User: The target is Mediator of RNA polymerase II transcription subunit 31, from Archosauria.

Target sequence: METDDTGNRLRFQLELEFVQCLANPNYLNFLAQRGYFKDKAFVNYLKYLLYWKEPEYAKYLKYPQCLHMLELLQYEHFRKELVNAQCAKFIDEQQILHWQHYSRKRMRLQQALAEQQQQNNTSVK

Starting nanobody, numbered sequentially along the chain: QVQLVESGGGLVQAGGSLRLSCAASGYTSSIFAMGWFRQAPGKEREGVAAMLAFVDFTLYADSVKGRFTISRDKGKNTVYLQMDSLKPEDTATYYCAARLLIGGKPEPIHWGQGTQVTVSS

Predicted structure:
């Protein structure tokens, strides 16, 4: 039972901002070079943030690819590879391709929904 | 159990500064976030500033941005609240708070006992 609405709101905003920063491969490289991924408590915190995958939290994300990065961060060899700047460049290229694909999928879904709505309107008649 | 001990409160004139300290002991490796909250008489407790324990990432209430700075001493498990340009409306009991993950699950917020800050006009 939690009656601390103010505390939960501040925590939610802090976590929301932080989890979305994980979508930035350069930020991941920065964290790796500073040694943050060697801190077991920080790694455990990253595991805790996986709750943002739940639909009721994921809907607030501007950069949902942060969830994919968060899943990869659960693997030690991925965390180790992030110190290499070439890994950040590779992730950038994959994210660009993912966004292009995702945008096209969203467009096709929206178009399909619009066609379904149009067919529903004609069937009413 | 984590224990939070605040210090640094007191009486100060408007425009002055105070620095609050919160020393954490116990399961400090399980603390993932620390923050400062305040409660004035007759008002609800409100968040003032918070930071992640293991990375330099902070958040502030709008009413204190630019005047208050949260920071930590990595070597001592201590978090600070530097309060500059204090106003009478900053008068409140200030509480240190911490969130822990134990067994991968968050626990309820742990609170300190509070320290009084009074800003006279």
């Amino acid at each position: 039972m939690e009656t601390d609405d103010t505390g939960n709101r501040l925590r939610f905003q802090l976590e929301l901002e932080f989890v979305q920063c994980l979508a930035n491969p350069n930020y991941l490289n920065f964290l790796a070079q500073r040694g943050y991924f060697k801190d077991k408590a920080f790694v455990n915190y990253l595991k805790y943030l996986l709750y943002w995958k739940e639909p009721e939290y994921a809907k607030y994300l501007k950069y949902p690819q942060c969830l994919h990065m968060l899943e990869l961060l659960q693997y030690e060899h991925f965390r180790k590879e992030l110190v290499n700047a070439q890994c950040a460049k590779f992730i950038d290229e994959q994210q660009i391709l993912h966004w292009q694909h995702y945008s096209r999928k969203r467009m096709r879904l929206q178009q399909a929904l619009a066609e379904q709505q149009q067919q529903n309107n004609t069937s009413v008649k | 159990q984590v224990q939070l001990v605040e210090s640094g409160g007191g009486l100060v004139q408007a425009g002055g500064s105070l620095r609050l300290s919160c020393a954490a002991s116990g399961y400090t490796s399980s603390i993932f976030a620390m923050g400062w909250f305040r409660q004035a008489p007759g008002k609800e407790r409100e968040g003032v500033a918070a930071m992640l324990a293991f990375v330099d990432f902070t958040l502030y209430a709008d009413s204190v941005k630019g005047r208050f700075t949260i920071s930590r001493d990595k070597g001592k498990n201590t978090v600070y609240l530097q309060m500059d340009s204090l106003k009478p409306e900053d008068t409140a009991t200030y509480y240190c708070a911490a969130r822990l993950l134990i067994g991968g699950k968050p626990e309820p917020i742990h609170w300190g006992q509070g320290t009084q800050v009074t800003v006279s006009s």

Advisor: Every structure and binding outcome here is a computed prediction, not a measurement.

User: The first mutant is D56G+R99Q+P108Y. The binder's Asp56 (CDR2) grazes the target's Tyr36, while in CDR3 Arg99 lies against the target's Arg11 and Pro108 has no steady contact. Is it expected to keep, gain or lose binding?

Advisor: It is likely to gain a great deal, and becomes the working design. Gln99 hydrogen-bonds to Arg11, Tyr108 brushes the target's Asp4, and Gly56 makes no steady contact. The binder's Phe32 trades the target's Tyr48 for Arg11, and its Ile109 reaches Asp4 and Asn8. Removing repulsion between arginines plausibly helps, though this mutant cannot apportion the credit.

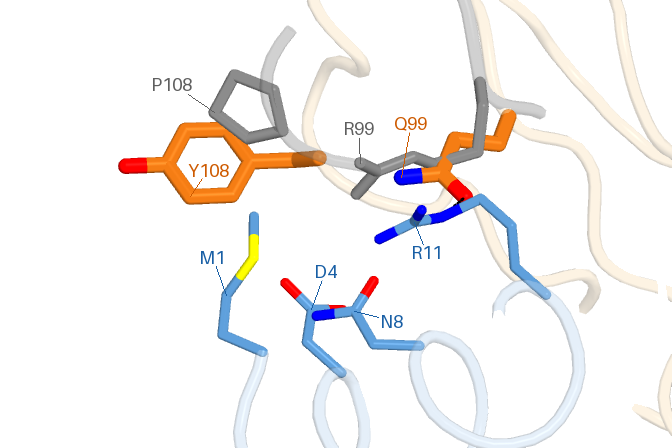
R99Q and P108Y near the target's Asp4, Asn8 and Arg11, with old side chains gray, new ones orange and target residues blue. These views use one predicted model apiece and draw its polar contacts as dashes; the text goes by what most predictions agree on, which may be fewer bonds.

User: The binder's Phe54, in CDR2, rests on the target's Ala41, Phe42 and Tyr45. If F54T were the only difference from the working design, would binding remain the same?

Advisor: No, it is predicted to fall sharply, and no reliable pose emerges. Small, polar threonine probably cannot cover this hydrophobic patch as a phenyl ring does.

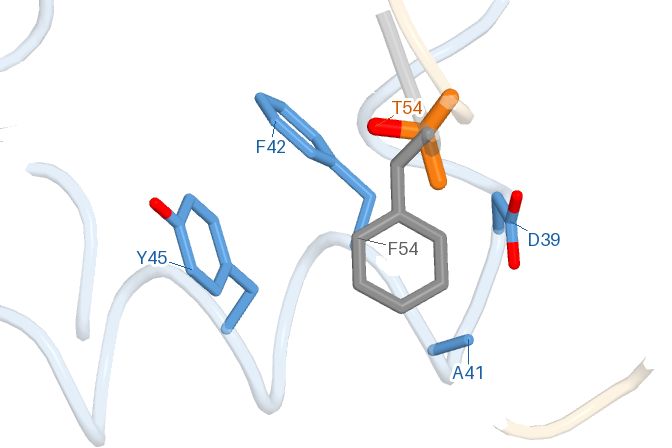
F54T beside the target's Ala41, Phe42 and Tyr45.

User: Would L52G compromise the hold? The binder's Leu52, also in CDR2, sits against the target's Leu14, Phe18 and Tyr45.

Advisor: Yes, severely, by the prediction, which finds no convincing bound arrangement. Glycine probably leaves a cavity between target helices and makes the loop more flexible.

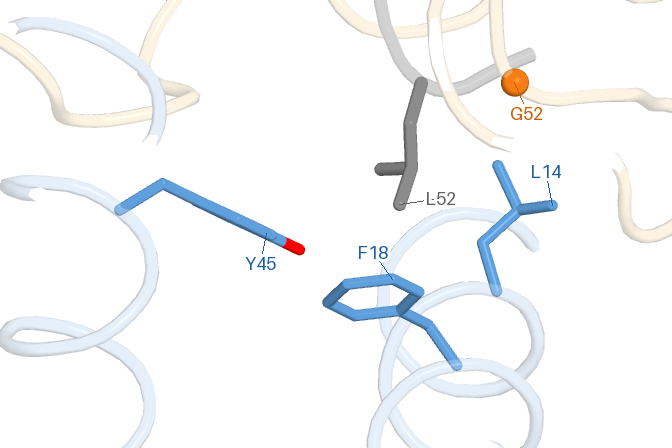
L52G with the target's Leu14, Phe18 and Tyr45.

User: Does A50P+V55Q+I109A keep, gain or lose binding? In CDR2, Ala50 touches the target's Leu10, and Val55 its Phe18, Leu31, Tyr36 and Phe42. In CDR3, Ile109 meets its Asp4, Gly7 and Asn8.

Advisor: It is expected to lose heavily, with no dependable pose. Proline could distort the backbone, glutamine brings a polar group into a greasy pocket, and alanine offers less surface. Any of them could be responsible.

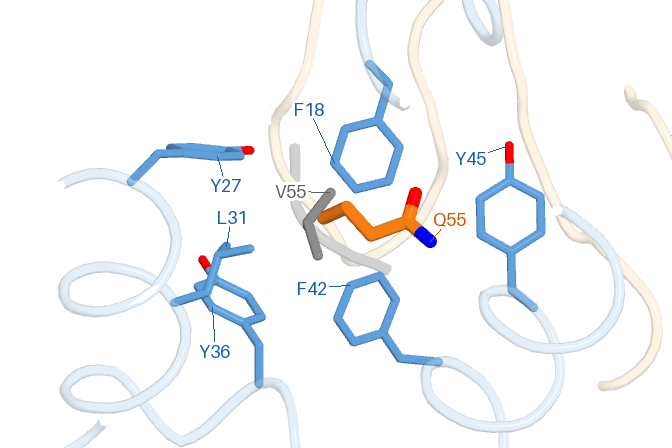
V55Q, laid onto the earlier design's pose, among the target's Phe18, Leu31, Tyr36 and Phe42.

User: The binder's Ala33, in CDR1, has no steady target contact. With A33L alone, would binding stay the same?

Advisor: No, it is predicted to increase, and this becomes the working design. Leu33 reaches the target's Arg11 and Leu14, although the binder's Ile109 leaves Asn8. The longer side chain probably fills unused space against the leucine and the arginine's hydrocarbon stem.

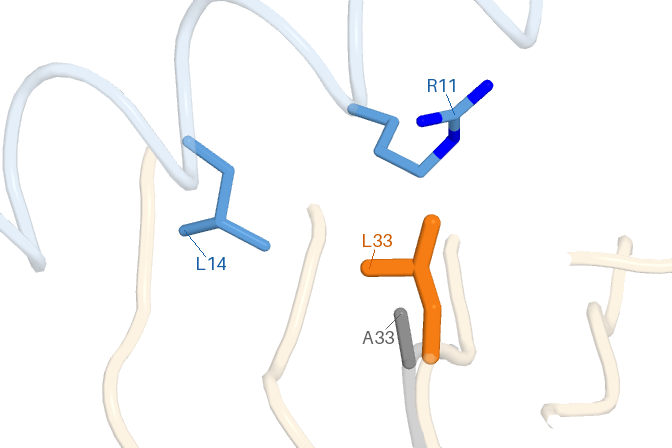
A33L facing the target's Arg11 and Leu14.

User: Would P106T weaken the grip? This CDR3 proline lies against the target's Arg11 and Tyr48.

Advisor: Unlikely; the modelled grip stays about the same. Thr106 retains Tyr48 but not Arg11, suggesting that neither the proline ring nor that contact is essential. The working design keeps proline.

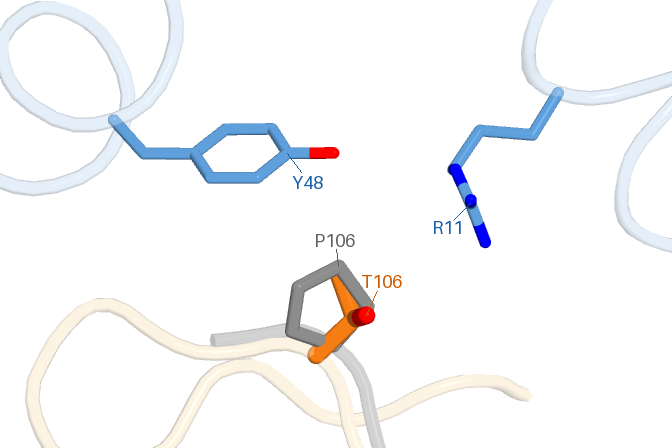
P106T near the target's Arg11 and Tyr48.

User: F54W enlarges the binder's ring on the target's Ala41, Phe42 and Tyr45. Is binding kept, gained or lost?

Advisor: The prediction is a loss, so Phe54 stays. Trp54 still touches Ala41 and Phe42 but misses Tyr45. The bulkier ring probably fits less well, so shape seems to matter alongside hydrophobicity.

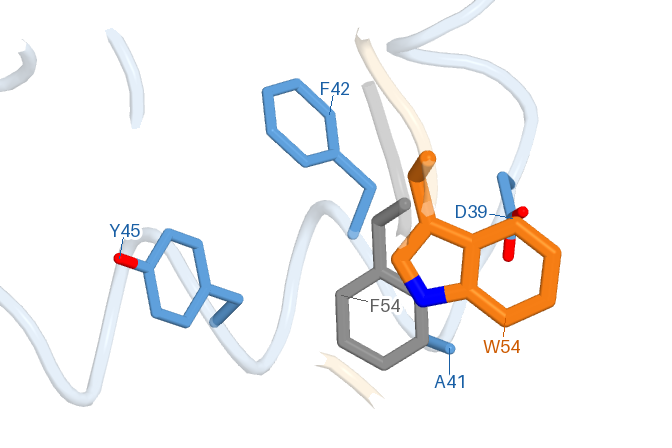
F54W against the target's Ala41, Phe42 and Tyr45.

User: In CDR2, Phe57 covers the target's Leu14, Glu17, Phe18 and Cys21. Would binding be unchanged with F57L?

Advisor: Yes, it is expected to stay similar, and the mutation is not adopted. Leu57 keeps all but Cys21. The binder's Leu59 picks up the target's Leu10, its Leu52 loses Tyr45, and its Arg45 and Trp111 lose Thr3. A nonpolar side chain apparently suffices without being aromatic.

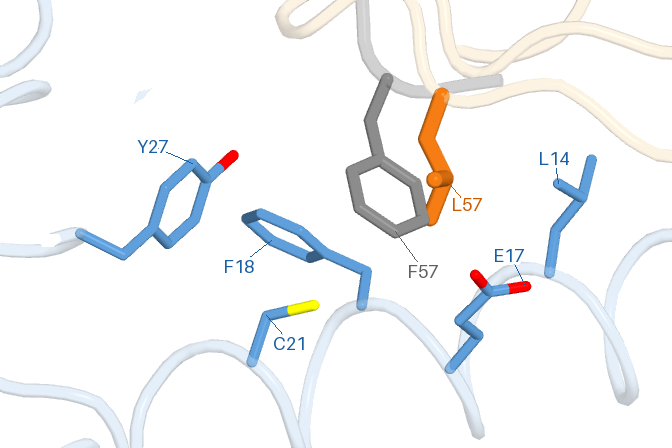
F57L alongside the target's Leu14, Glu17, Phe18 and Cys21.

User: Would F54D, replacing the binder's ring on the target's Ala41, Phe42 and Tyr45 with an acid, compromise the hold?

Advisor: Yes, the predicted hold is far weaker. Asp54 leaves that patch and makes a backbone hydrogen bond with the target's Tyr36. The binder's Phe32, Leu52 and Val55 also lose the target's Arg11, Tyr45 and Phe18, respectively. Burying a charge on this nonpolar surface is probably too costly.

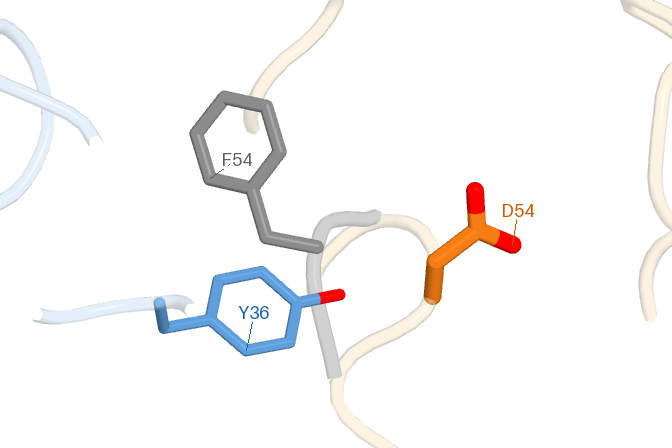
F54D near the target's Tyr36, with the old binder laid onto the new pose.

User: The binder's Tyr108 only skims the target's Asp4. Does Y108F keep, gain or lose binding?

Advisor: It is likely to keep it. Phe108 skims Asp4 just as lightly, so the hydroxyl seems to add little. Tyrosine remains in the working design.

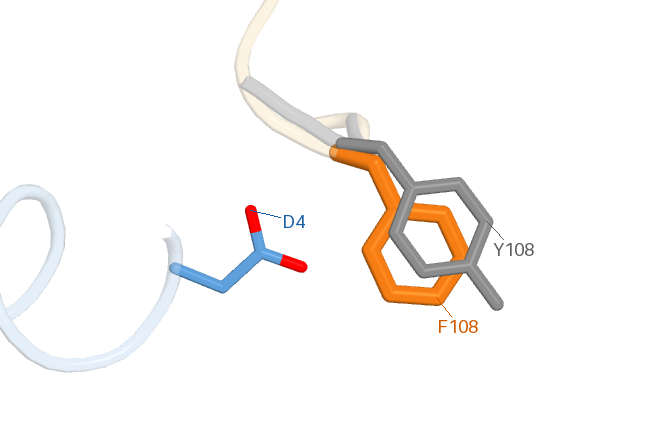
Y108F beside the target's Asp4.

User: Would binding hold steady with L52V+F57N+P106A? The binder's Leu52 contacts the target's Leu14, Phe18 and Tyr45; Phe57 its Leu14, Glu17, Phe18 and Cys21; and Pro106 its Arg11 and Tyr48.

Advisor: No, computed binding drops steeply, and the binder cannot be placed with confidence. Since position 106 tolerates threonine, suspicion falls on the shorter Val52 and polar Asn57, both reducing hydrophobic cover over Leu14 and Phe18. Their separate effects are unknown.

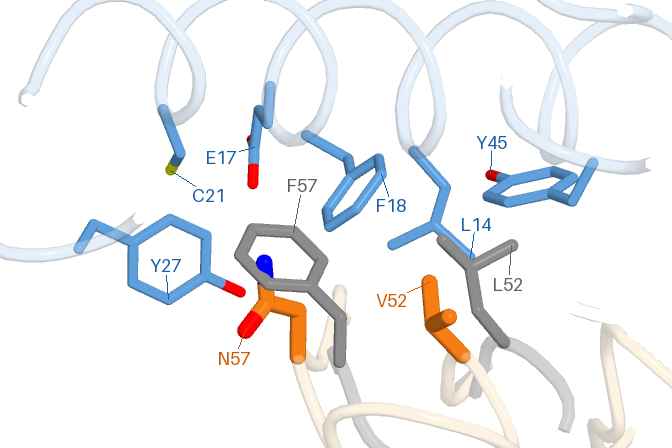
F57N and L52V around the target's Leu14, Glu17, Phe18 and Tyr45.

User: The binder's Val55 nestles among the target's Phe18, Leu31, Tyr36 and Phe42. Would V55I loosen the hold?

Advisor: Unlikely; it is predicted to stay much the same, and Val55 is retained. Ile55 touches the same residues, while the binder's Leu52 slips off the target's Leu14. The pocket seems to accept an extra carbon without rewarding it.

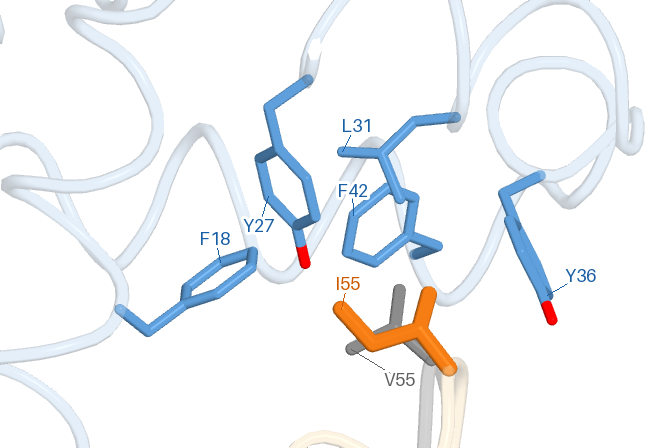
V55I among the target's Phe18, Leu31, Tyr36 and Phe42.

User: What is expected of F32M+F54P+L59Y? Phe32 (CDR1) touches the target's Arg11 and Tyr45, Phe54 its Ala41, Phe42 and Tyr45, and Leu59 (CDR2) its Gln13 and Leu14.

Advisor: It is likely to lose binding. Met32 adds the target's Tyr48, Pro54 gives up Ala41, and Tyr59 swaps Gln13 for Leu10. The binder's Phe57 leaves Leu14, while its Gln99 and the backbone of Ile109 hydrogen-bond to the target's Asn8 and Asp4, respectively. Losing the ring at 54 may outweigh the new bonds, but the mutations are not separated.

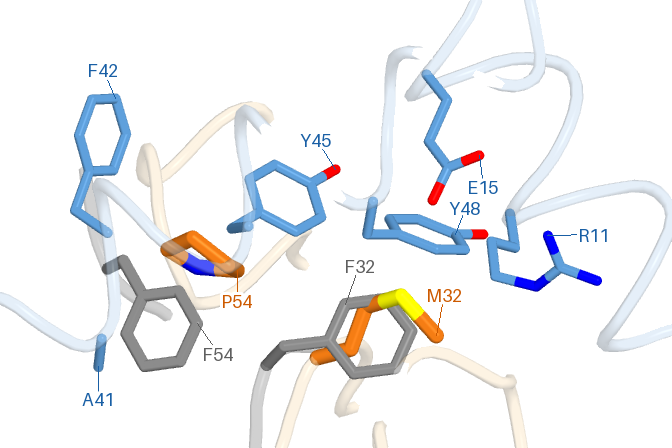
F32M and F54P near the target's Arg11, Ala41, Phe42, Tyr45 and Tyr48.

User: F32P+F54L+L59G replaces the same binder residues, with the same starting contacts. Would binding remain the same?

Advisor: No, it is predicted to decrease. Leu54 preserves the phenylalanine's contacts, but Pro32 keeps only the target's Tyr45 and Gly59 hardly reaches its Leu14. The binder's Leu52 gains Glu15, while its framework residues lose ground: Phe37 leaves the target's Thr6 and Leu10, and Arg45 leaves Thr3. Thinner packing along that helix may explain the loss, with no single mutation clearly to blame.

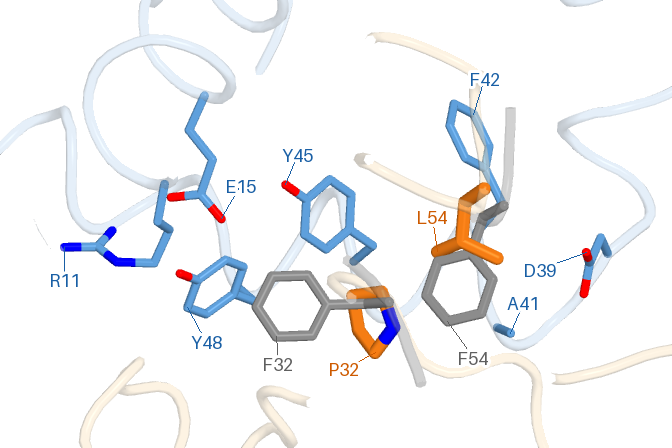
F54L and F32P by the target's Arg11, Ala41, Phe42 and Tyr45.

User: Would F32Y, adding a hydroxyl to the binder's ring on the target's Arg11 and Tyr45, compromise the hold?

Advisor: Unlikely; the modelled hold is about equal, so Phe32 stays. Tyr32 keeps Tyr45 and hydrogen-bonds to the target's Glu15, but loses Arg11, and the binder's Leu52 loses Leu14. The new bond may merely offset lost packing and the cost of shedding water.

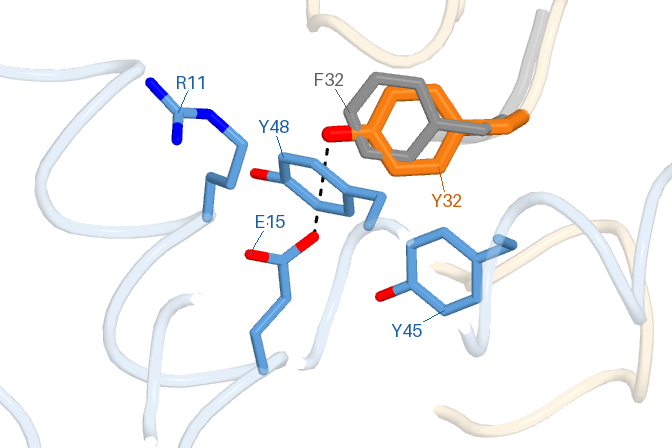
F32Y with the target's Arg11, Glu15 and Tyr45.

User: Does F32Y+F54T+T58R keep, gain or lose binding? Phe32 meets the target's Arg11 and Tyr45, Phe54 its Ala41, Phe42 and Tyr45, and Thr58 (CDR2) has no steady partner.

Advisor: A large loss is expected. Tyr32 touches only Tyr45, Thr54 only Ala41 and Phe42, and Arg58 finds no lasting contact. F54T is the likeliest cause, since alone it is very damaging in the earlier prediction, whereas F32Y is neutral.

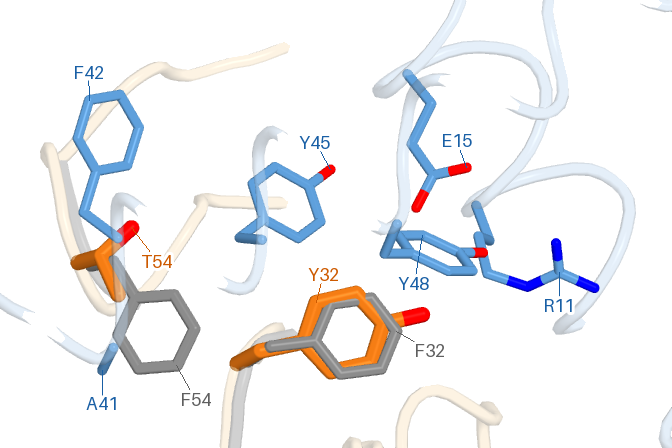
F54T and F32Y near the target's Arg11, Ala41, Phe42 and Tyr45.

User: The binder's Ala53, in CDR2, makes no steady contact with the target. Would A53L leave binding unchanged?

Advisor: No, it is predicted to increase, making this the working design. Leu53 has no steady target contact either, and the binder's Phe32 and Leu101 lose the target's Arg11 and Tyr48, respectively. The contacts do not explain the gain; leucine might support the loop's shape, but that is conjecture.

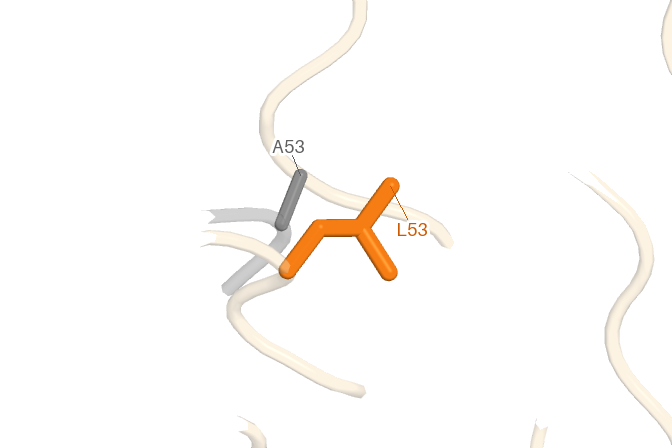
A53L, with no target residue close enough to be drawn.

User: The binder's Gln99 lies against the target's Arg11 and hydrogen-bonds to it. Would Q99R compromise the hold?

Advisor: Yes, the predicted hold weakens, so glutamine stays. Arg99 hydrogen-bonds to the target's Asn8 but puts its positive charge near Arg11, and the binder's Ile109 loses Asp4. This reversal isolates position 99 and suggests that relieving the repulsion contributes to the first mutant's gain.

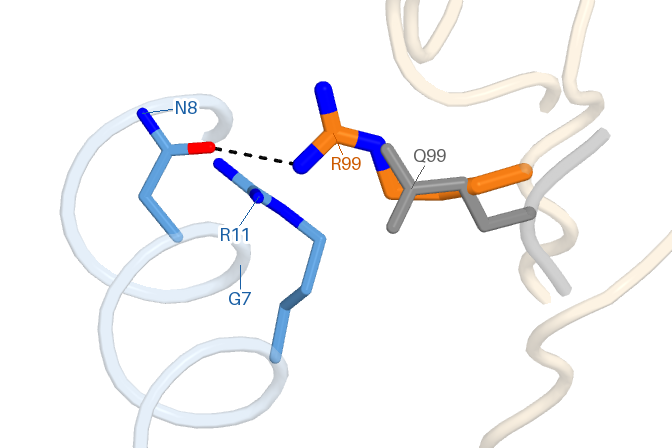
Q99R near the target's Gly7, Asn8 and Arg11.

User: Which design is best overall, and what does this target want from a binder?

Advisor: The best carries A33L+A53L+D56G+R99Q+P108Y. It is predicted to bind far better than the starting nanobody, with a confidently modelled interface.

Final sequence: QVQLVESGGGLVQAGGSLRLSCAASGYTSSIFLMGWFRQAPGKEREGVAAMLLFVGFTLYADSVKGRFTISRDKGKNTVYLQMDSLKPEDTATYYCAAQLLIGGKPEYIHWGQGTQVTVSS

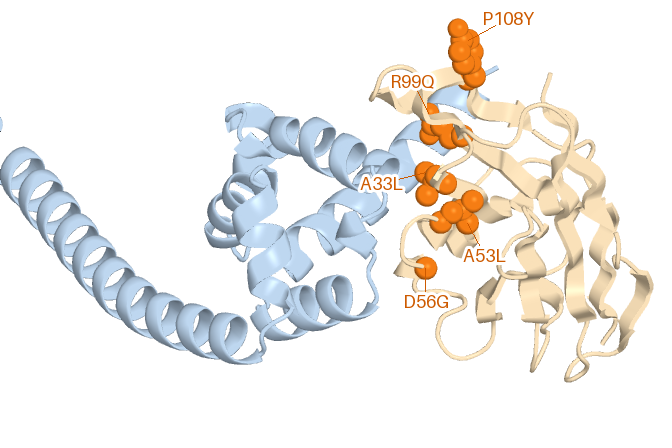
The final complex, target pale blue and binder pale orange, with side chains that differ from the start as orange spheres.

The predictions favor a hydrophobic CDR2 pressed against the target's helices. The binder's Leu52 covers the target's Phe18 and Tyr45, and its Phe54 suits Ala41, Phe42 and Tyr45 better than threonine, aspartate or tryptophan does. Position 55 takes valine or isoleucine in the pocket around Phe18 and Phe42, and position 57 takes phenylalanine or leucine over Leu14 and Phe18.

Near the target's Arg11, they favor leucine at binder position 33 and a neutral hydrogen-bonding glutamine at 99. Leucine is also preferred at 53, for unclear reasons, while positions 32, 106 and 108 tolerate the modest single substitutions tried. The things to avoid are positive charge beside Arg11, stripping away the side chain at 52, and polar, charged or oversized residues at 54.